Fitting an antibody to ribosomal protein uS11c

How does an antibody hold a surface where long, positively charged side chains lie beside hydrophobic patches and exposed backbone? Charges need partners, nonpolar groups need cover, and buried backbone needs hydrogen bonds. That is the problem posed by small ribosomal subunit protein uS11c.

Our target: MAKSPPRSGSRRPGRIGSRKSGRRIPKGVIHVQASFNNTIVTVTDVRGRVISWSSAGTCGFRGTRRGTPFAAQTAAGNAIRAVADQGMQRAEVMIKGPGLGRDAALRAIRRSGILLNFVRDVTPMPHNGCRPPKKRRV

Our starting antibody Fv: VH: EVQLVQSGAEVKKPGESLKISCKGSGYNFTYYAIGWVRQMPGKGLEWMGIISPILDDTRYSPSFQGQVTISADKSITTAYLQWSSLKASDTAMYYCARGLSVNYSFYWGQGTLVTVSS VL: DIVMTQTPLSSPVTLGQPASISCRSSQSYLDSRGIPYFSWLQQRPGQPPRLLIYDISKRFSGVPDRFSGSGAGTDFTLKISRVEAEDVGVYYCMQDYQLPLTFGGGTKVEIK

A model of the two together, with the target as the first chain:
Amino acid sequence: MAKSPPRSGSRRPGRIGSRKSGRRIPKGVIHVQASFNNTIVTVTDVRGRVISWSSAGTCGFRGTRRGTPFAAQTAAGNAIRAVADQGMQRAEVMIKGPGLGRDAALRAIRRSGILLNFVRDVTPMPHNGCRPPKKRRV
Amino acid sequence: EVQLVQSGAEVKKPGESLKISCKGSGYNFTYYAIGWVRQMPGKGLEWMGIISPILDDTRYSPSFQGQVTISADKSITTAYLQWSSLKASDTAMYYCARGLSVNYSFYWGQGTLVTVSS
Amino acid sequence: DIVMTQTPLSSPVTLGQPASISCRSSQSYLDSRGIPYFSWLQQRPGQPPRLLIYDISKRFSGVPDRFSGSGAGTDFTLKISRVEAEDVGVYYCMQDYQLPLTFGGGTKVEIK
Repeated sequence: MAKSPPRSGSRRPGRIGSRKSGRRIPKGVIHVQASFNNTIVTVTDVRGRVISWSSAGTCGFRGTRRGTPFAAQTAAGNAIRAVADQGMQRAEVMIKGPGLGRDAALRAIRRSGILLNFVRDVTPMPHNGCRPPKKRRV
Repeated sequence: EVQLVQSGAEVKKPGESLKISCKGSGYNFTYYAIGWVRQMPGKGLEWMGIISPILDDTRYSPSFQGQVTISADKSITTAYLQWSSLKASDTAMYYCARGLSVNYSFYWGQGTLVTVSS
Repeated sequence: DIVMTQTPLSSPVTLGQPASISCRSSQSYLDSRGIPYFSWLQQRPGQPPRLLIYDISKRFSGVPDRFSGSGAGTDFTLKISRVEAEDVGVYYCMQDYQLPLTFGGGTKVEIK
């Protein structure tokens, strides 16, 4: 006769202070940082204020499993659940890093019902000569 | 430079099907949403819907849901608007546009005049 | 849906004189002070629309500085400081905050 505790059907993680009735966030920015051993997904409004975030680590993945596509999918799903509940319709997506979780994160964002209005790869590249000099050994 | 080039004017009869096109060039087509806008003769602008080509994701205005199909072919950088069965009330100018959202680069196609008459 | 209401419907203006067009949205943008998904479009006779002003007050590339936008809350204004013959056309406000995207009904600017 063991019963699971009730689950919250609608969550608003990252909310601070009192809830505003009728408040919606229809447009935002989703940052995907996909390193070889982690994926971090951060959702902001268009001014950069963080609404929610998650990582493979905060989702319970450890070691090399943090860099897997499945861990990235889980992190993206967790980060965007609250903003989907707040009515987010469209997002700009900023992708950074070479990790395997890029496509898995994008698909998780799409499955949440958020339209990917604009996607940009913002991985740092030495195109403008801004790369720091390599430190010499010894 | 970004360009959106639409297919030519169409004259059709009620009940016929039609697919008009919008070819994007000068940018990464896959990464930018393309919207469709109707302008009936002598009237204002109406947003019909939008497609995000990267995952083939489409949203429609409630007024146009079920009335038209929006699609894209990334391999030829082309978005489409199509009707399975035209009505006389579909007579209008149709525009495609990139950047109807928060994107800082708004570009419009030249328009496609569709005339539906019996 | 956010309804955008433009006034006037028609603005006949003497060449070289100013014009002012108003747009009111049915909802304010709730993230106070900060998120201005409001644009003005110009449609010259026989041409597609073109972007004039985005983010309430920022001129798009190639738009003359006689065009200016302002506004807050639900009330927005497009001004033309000195109307020229090439400014004849219909002007639309547009919200790009939420779906469905919506336009004002248009304001026709014409020379007296």

Every structure and outcome here is a computed prediction, and none is a laboratory measurement. Antibody residues carry HC or LC for heavy or light chain, and unlabelled residues belong to the target. Numbering runs sequentially along each chain. Each mutant is built on the best design so far, the template.

We begin with HC isoleucine 50 to methionine, LC leucine 30 to isoleucine and LC aspartate 96 to isoleucine. The first two originals touch the target's Leu115 and Arg23 respectively, and the aspartate forms salt bridges with Lys27 and Arg90. This mutant is a far weaker predicted binder than the template. It has no reliable bound structure, but removing a negative charge from between two positive ones is a plausible cause.

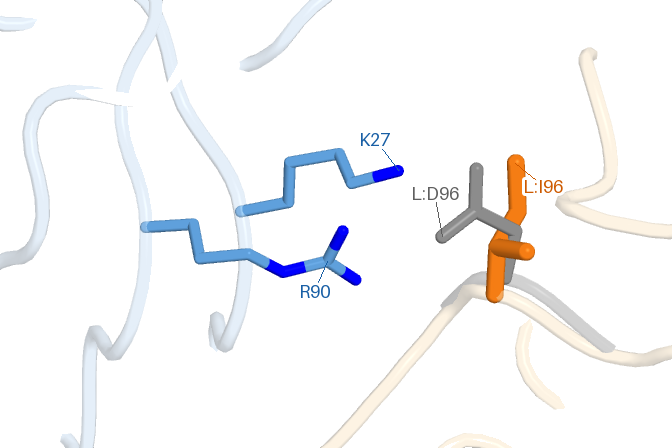
LC aspartate 96 to isoleucine on the template's pose near Lys27 and Arg90, with the old side chain gray, the new one orange and target residues blue. These views use one predicted model apiece and draw its polar contacts as dashes; only those that persist from model to model count as bonds in the text.

Next, LC aspartate 96 to isoleucine joins HC tyrosine 32 to proline, HC isoleucine 54 to arginine and HC leucine 55 to isoleucine. The HC originals contact, in order, Phe118, Leu116 and the helix bearing Leu106, Arg107 and Arg110. We expect much weaker binding. Besides losing the aspartate, this mutant brings an arginine toward a basic helix, which may repel it.

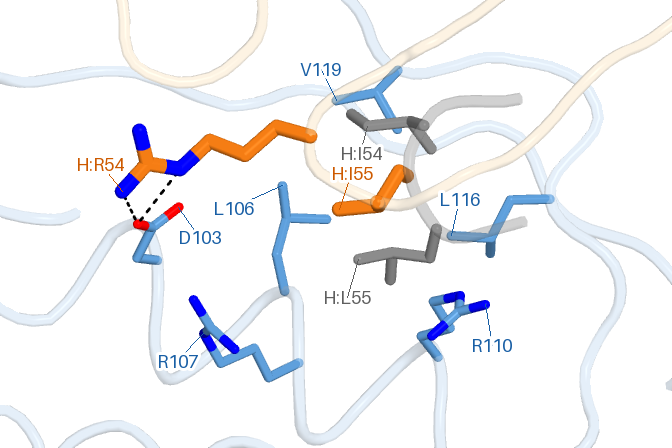
HC leucine 55 to isoleucine and HC isoleucine 54 to arginine, near Leu106, Arg107, Arg110 and Leu116.

Here we examine HC tyrosine 31 to arginine, HC tyrosine 32 to asparagine, HC aspartate 56 to serine and LC isoleucine 35 to asparagine. The tyrosines lie against Val119 and Phe118, while the others graze Arg110 and Arg47. Predicted binding is greatly diminished. With no dependable complex to inspect, we cannot assign the blame.

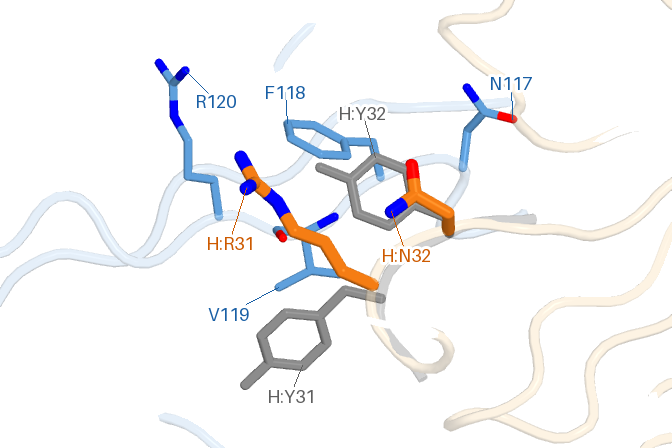
HC tyrosine 31 to arginine and HC tyrosine 32 to asparagine, overlaid near Phe118 and Val119.

Now take HC serine 52 to isoleucine, HC arginine 59 to lysine, LC glycine 34 to lysine and LC isoleucine 35 to threonine. The serine and arginine flank Leu115 and hydrogen-bond to the backbone of Leu116 and Gly113 respectively; both LC residues skim Arg47. This is a much weaker binder by prediction. Isoleucine lacks the hydroxyl and lysine has less reach than arginine, so both bonds may suffer.

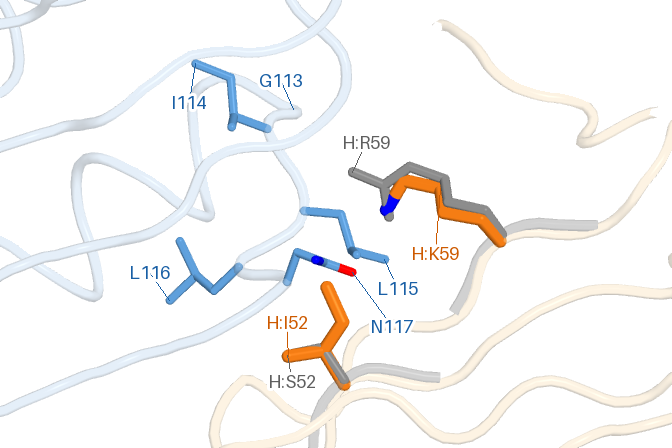
HC arginine 59 to lysine and HC serine 52 to isoleucine, overlaid near Gly113, Leu115 and Leu116.

Consider HC tyrosine 32 to asparagine, HC tyrosine 104 to valine, LC leucine 30 to valine and LC leucine 99 to phenylalanine. HC Tyr32 touches Phe118, HC Tyr104 has no lasting contact, LC Leu30 meets Arg23, and LC Leu99 rests on Gln89 and Arg90. We expect stronger binding, and this mutant becomes the template.

HC Asn32 still touches Phe118, neither valine steadily engages the target, and LC Phe99 keeps the leucine's partners. Elsewhere, LC Arg33 gains a salt bridge with Asp45, and LC Asp96 loses its backbone hydrogen bond to Lys27. The new ring may cover Gln89 and Arg90 more fully, but no single mutation can claim the gain.

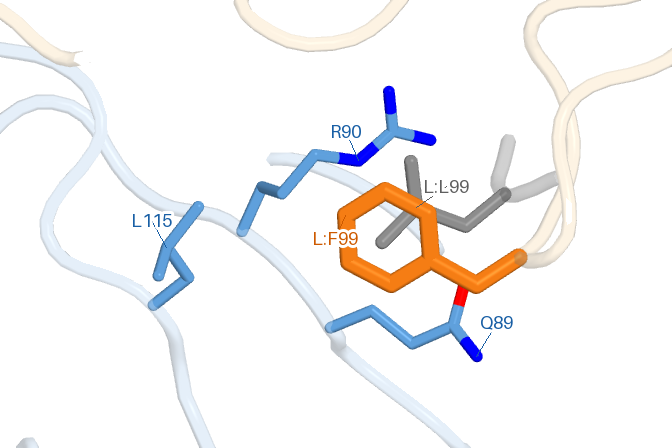
LC leucine 99 to phenylalanine, near Gln89, Arg90 and Leu115.

We turn to HC aspartate 57 to glutamate, LC aspartate 31 to glutamine and LC aspartate 96 to glutamine. The first aspartate pairs with Arg110, the second brushes Arg23 and Arg24, and the third bridges Lys27 and Arg90. Computed binding falls sharply. No clear pose emerges, though neutralizing two acids against this basic surface is probably costly.

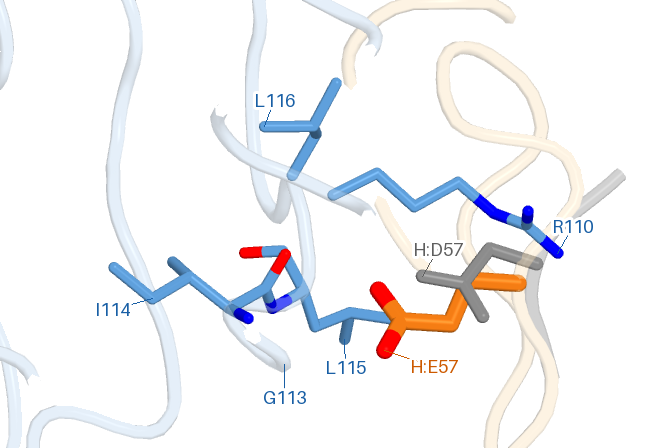
HC aspartate 57 to glutamate, overlaid near Arg110 and Leu115.

HC aspartate 57 to glutamate, at the Arg110 salt bridge, now accompanies HC serine 52 to methionine and LC glycine 34 to leucine. The serine bonds to Leu116, and the glycine lies at the edge of Arg47. The result is a far weaker predicted binder. Charge is conserved, so added bulk or the missing hydroxyl seems the likelier trouble.

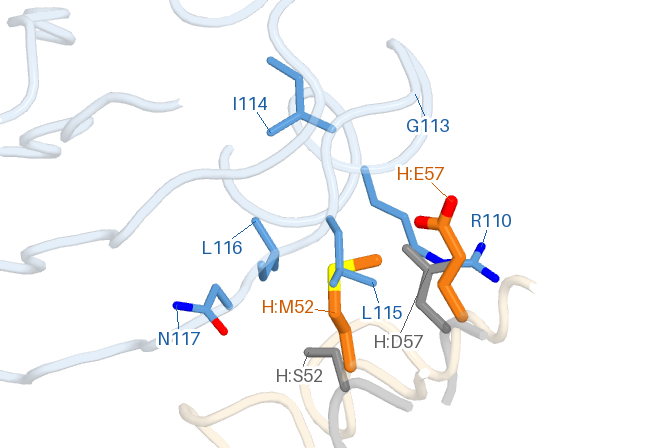
HC serine 52 to methionine and HC aspartate 57 to glutamate, overlaid near Arg110, Leu115 and Leu116.

Another mutant combines HC serine 52 to valine, LC aspartate 31 to isoleucine, LC proline 36 to tyrosine and LC glutamine 98 to tryptophan. The serine bonds to Leu116 and the glutamine to Arg24; the aspartate grazes Arg23 and Arg24, and the proline Arg47. Its expected binding is far below the template's. Trading polar groups for largely nonpolar ones may leave the target's hydrogen-bonding groups unsatisfied.

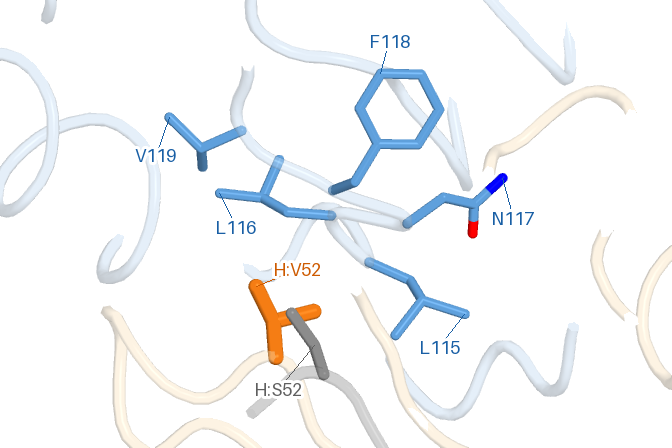
HC serine 52 to valine, near Leu115, Leu116 and Asn117.

Here we try HC isoleucine 50 to threonine, HC arginine 59 to methionine, LC serine 32 to tryptophan and LC isoleucine 35 to phenylalanine. HC Ile50 skims Leu115 and Asn117, HC Arg59 bonds to Gly113, LC Ser32 brushes Arg23, and LC Ile35 covers Asp45, Val46 and Arg47. Modelled binding is greatly reduced. One possible cause is that methionine cannot donate the arginine's hydrogen bond.

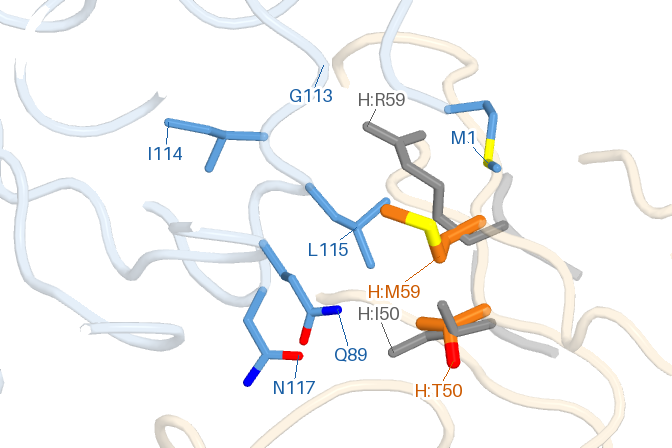
HC arginine 59 to methionine and HC isoleucine 50 to threonine, near Gly113, Leu115 and Asn117.

Next come HC isoleucine 50 to valine, HC isoleucine 54 to proline and HC serine 101 to asparagine. HC Ile54 sits against Leu116 and Val119, while the other two lightly touch Asn117. This is a much poorer predicted binder. Proline might distort the second HC binding loop, but there is no trustworthy pose to confirm it.

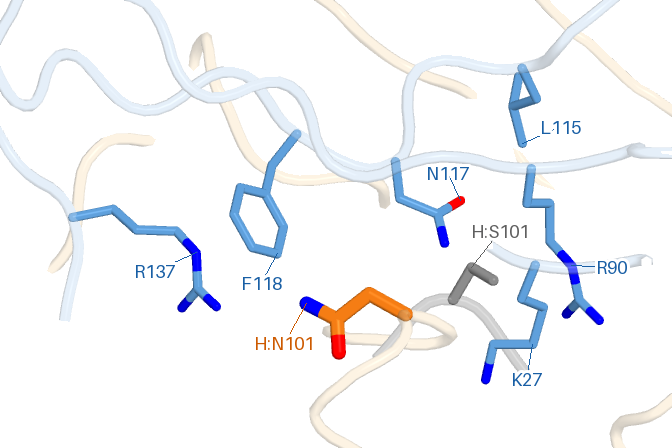
HC serine 101 to asparagine, near Lys27, Asn117 and Phe118.

Now we have HC asparagine 28 to threonine, HC tyrosine 31 to arginine, LC isoleucine 35 to asparagine and LC phenylalanine 38 to leucine. The tyrosine contacts Val119 and bonds to Arg102, the isoleucine spans Asp45 to Arg47, and the others make no regular contact. We expect far weaker binding, perhaps because the new arginine faces Arg102.

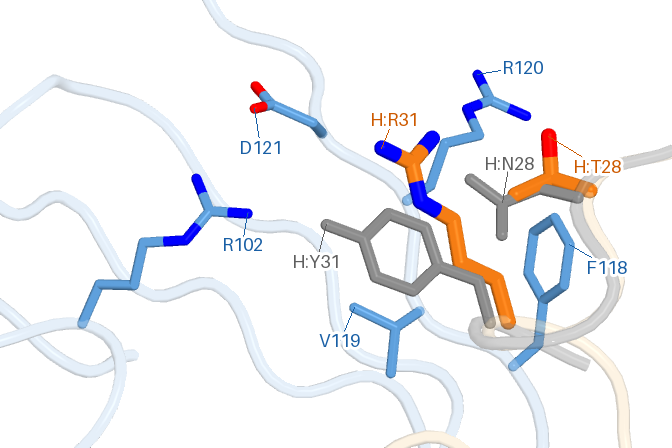
HC tyrosine 31 to arginine and HC asparagine 28 to threonine, overlaid near Arg102 and Val119.

Within the first LC binding loop, we examine LC serine 32 to alanine, LC isoleucine 35 to asparagine and LC tyrosine 37 to phenylalanine. The serine just reaches Arg23, the isoleucine covers Asp45 to Arg47, and the tyrosine leans on Lys27. Predicted binding is enhanced, and all three mutations enter the template.

LC Ala32 now nestles against Arg23 and Ile25, and its backbone bonds to that of Arg24. LC Asn35 hydrogen-bonds to Asp45 and Arg47, and LC Phe37 touches Val46 as well as Lys27. An amide both donates and accepts hydrogen bonds, which plausibly suits neighbouring opposite charges. Yet this asparagine also appears in two unfavorable mutants, so its companions evidently matter.

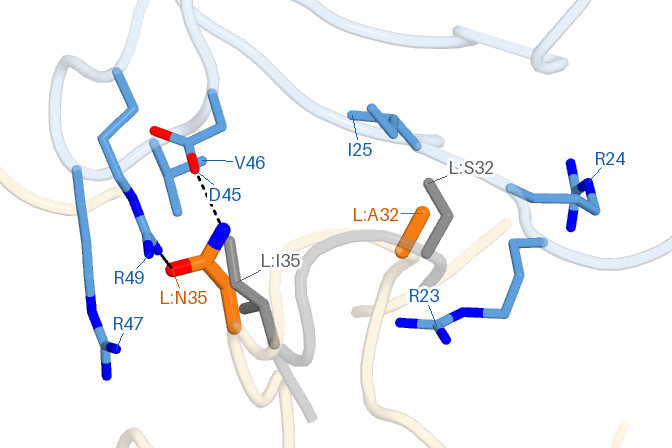
LC isoleucine 35 to asparagine and LC serine 32 to alanine, near Arg23, Arg24, Asp45 and Arg47.

Take HC aspartate 57 to tryptophan, HC valine 104 to leucine and LC alanine 32 to tryptophan. The aspartate pairs with Arg110, the valine has no steady partner, and the alanine lies along Arg23 to Ile25. This mutant is a far weaker binder by prediction. It gives up a salt bridge, and the large rings probably crowd the interface.

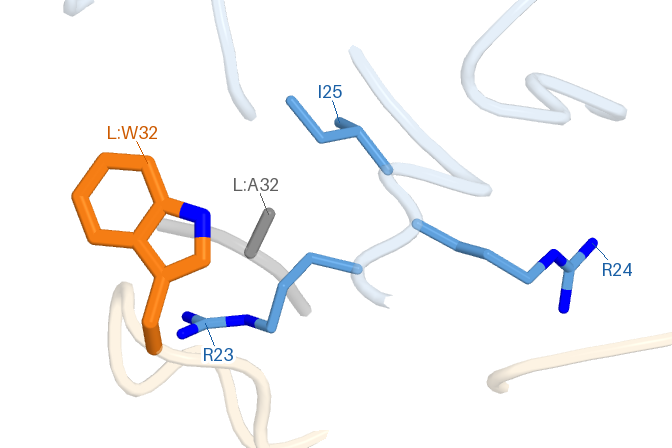
LC alanine 32 to tryptophan, overlaid near Arg23, Arg24 and Ile25.

Then come HC serine 52 to isoleucine, HC leucine 100 to methionine, LC aspartate 96 to histidine and LC glutamine 98 to glutamate. The serine bonds to Leu116, the aspartate to Lys27 and Arg90, and the glutamine to Arg24; the leucine grazes Lys27, Asn117 and Phe118. We expect much weaker binding. A new acid nearby apparently cannot make up for the missing hydroxyl and bridging carboxylate.

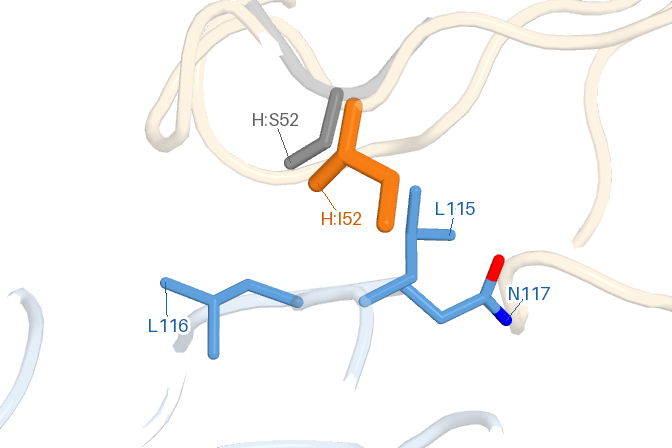
HC serine 52 to isoleucine, overlaid near Leu115, Leu116 and Asn117.

Here the mutations are HC alanine 33 to phenylalanine, HC serine 52 to lysine, HC aspartate 57 to serine and HC arginine 59 to threonine. The originals bond to Asn117, Leu116, Arg110 and Gly113 respectively, the alanine through its backbone. Computed binding drops steeply. Enlarging two small residues while removing two charged partners probably spoils the fit.

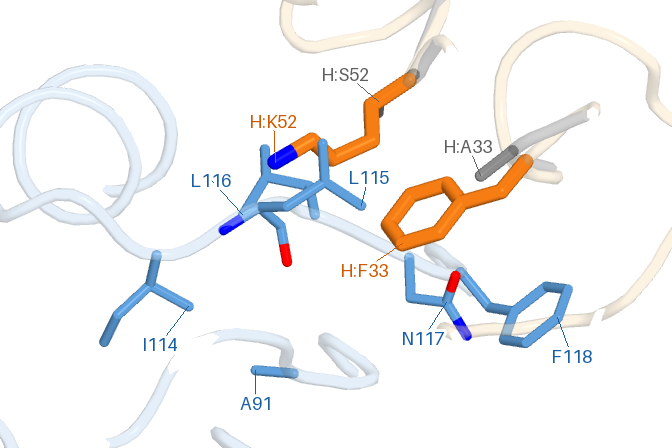
HC alanine 33 to phenylalanine and HC serine 52 to lysine, overlaid near Leu115, Leu116 and Asn117.

Consider HC aspartate 56 to tryptophan, HC glycine 99 to tyrosine and LC asparagine 35 to phenylalanine. The aspartate skims Arg110, the glycine has no regular contact, and the asparagine bonds to Asp45 and Arg47. This is a much weaker predicted binder. LC Phe35 covers the same patch without the hydrogen bonds, HC Trp56 finds no partner, and HC Tyr99 only brushes Arg90 and Asn117. Despite some new LC contacts, HC Ile54 leaves Leu116 and HC Leu55 leaves Leu106 and Arg107, suggesting that the added bulk displaces their loop.

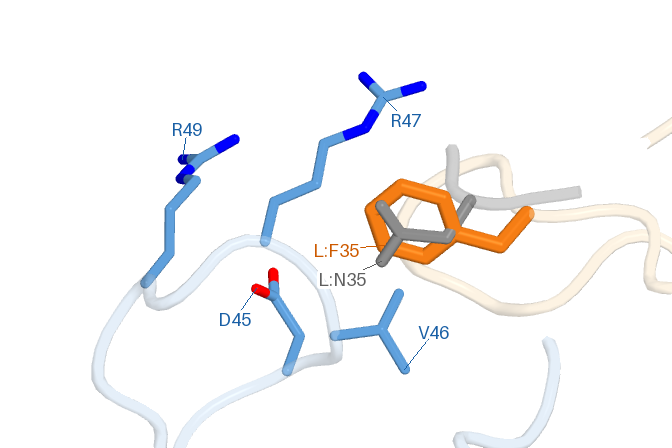
LC asparagine 35 to phenylalanine, near Asp45, Val46 and Arg47.

Now take HC asparagine 32 to methionine, HC isoleucine 54 to methionine, HC valine 102 to tyrosine and LC arginine 33 to isoleucine. The asparagine touches Phe118, the isoleucine Leu116 and Val119, and the valine Val46; the arginine hydrogen-bonds to the backbone of Arg49 and Val50. We expect far weaker binding. LC Ile33 touches Asp45 and Arg49 but lacks those bonds. Both methionines find nonpolar partners and HC Tyr102 adds Lys27, yet HC Leu55 slips off Leu106 and Arg107, and HC Asp57 loses its salt bridge. These losses probably outweigh the gains.

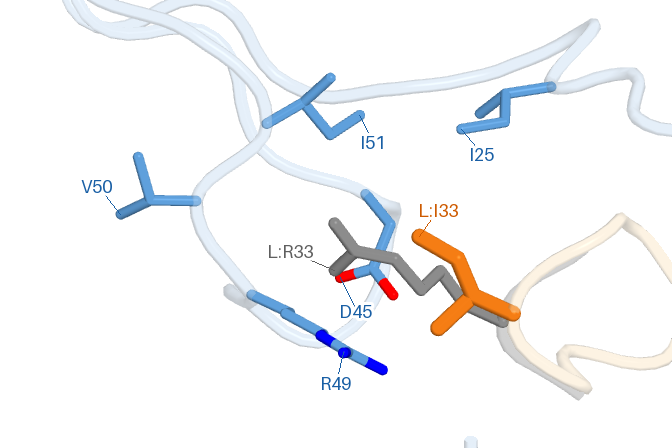
LC arginine 33 to isoleucine, near Asp45, Arg49, Val50 and Ile51.

The best design overall therefore carries HC Asn32, HC Val104, LC Val30, LC Ala32, LC Asn35, LC Phe37 and LC Phe99. Its interface is confidently modelled, and its predicted binding is far better than at the start.

Its sequence: VH: EVQLVQSGAEVKKPGESLKISCKGSGYNFTYNAIGWVRQMPGKGLEWMGIISPILDDTRYSPSFQGQVTISADKSITTAYLQWSSLKASDTAMYYCARGLSVNVSFYWGQGTLVTVSS VL: DIVMTQTPLSSPVTLGQPASISCRSSQSYVDARGNPFFSWLQQRPGQPPRLLIYDISKRFSGVPDRFSGSGAGTDFTLKISRVEAEDVGVYYCMQDYQFPLTFGGGTKVEIK

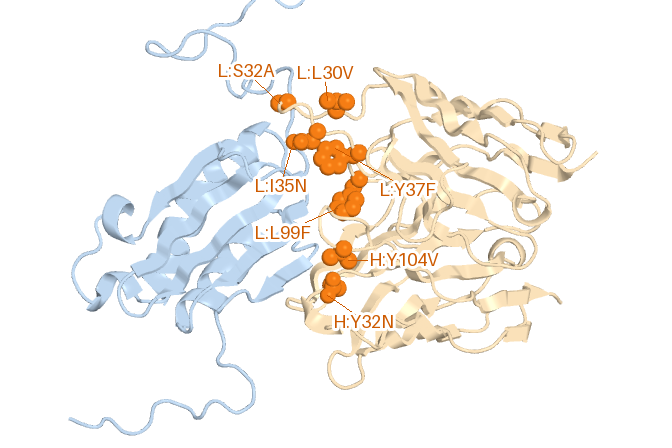
The final complex, with the target pale blue, the antibody pale orange and the mutated side chains as orange spheres.

So what does this target want? Because the mutations come in groups, each position's role is an inference. Along the strand from Leu115 to Val119, the predictions favor backbone pairing by HC Tyr31 and HC Ala33, a small hydroxyl at HC Ser52, and aliphatic cover from HC Ile54 and HC Leu55, extending to the neighbouring helix. They favor acids facing basic residues, with LC Asp96 between Lys27 and Arg90 and HC Asp57 beside Arg110. Arginine suits places where it reaches target backbone, as HC Arg59 and LC Arg33 do.

On the light chain, the favored combination is a small LC Ala32, an amide at LC Asn35, and aromatic rings at LC Phe37 and LC Phe99. The predictions argue against enlarging HC Ser52 or LC Ala32, neutralizing LC Asp96, replacing HC Asp57 or HC Arg59, and adding positive charge beside the target's basic helix.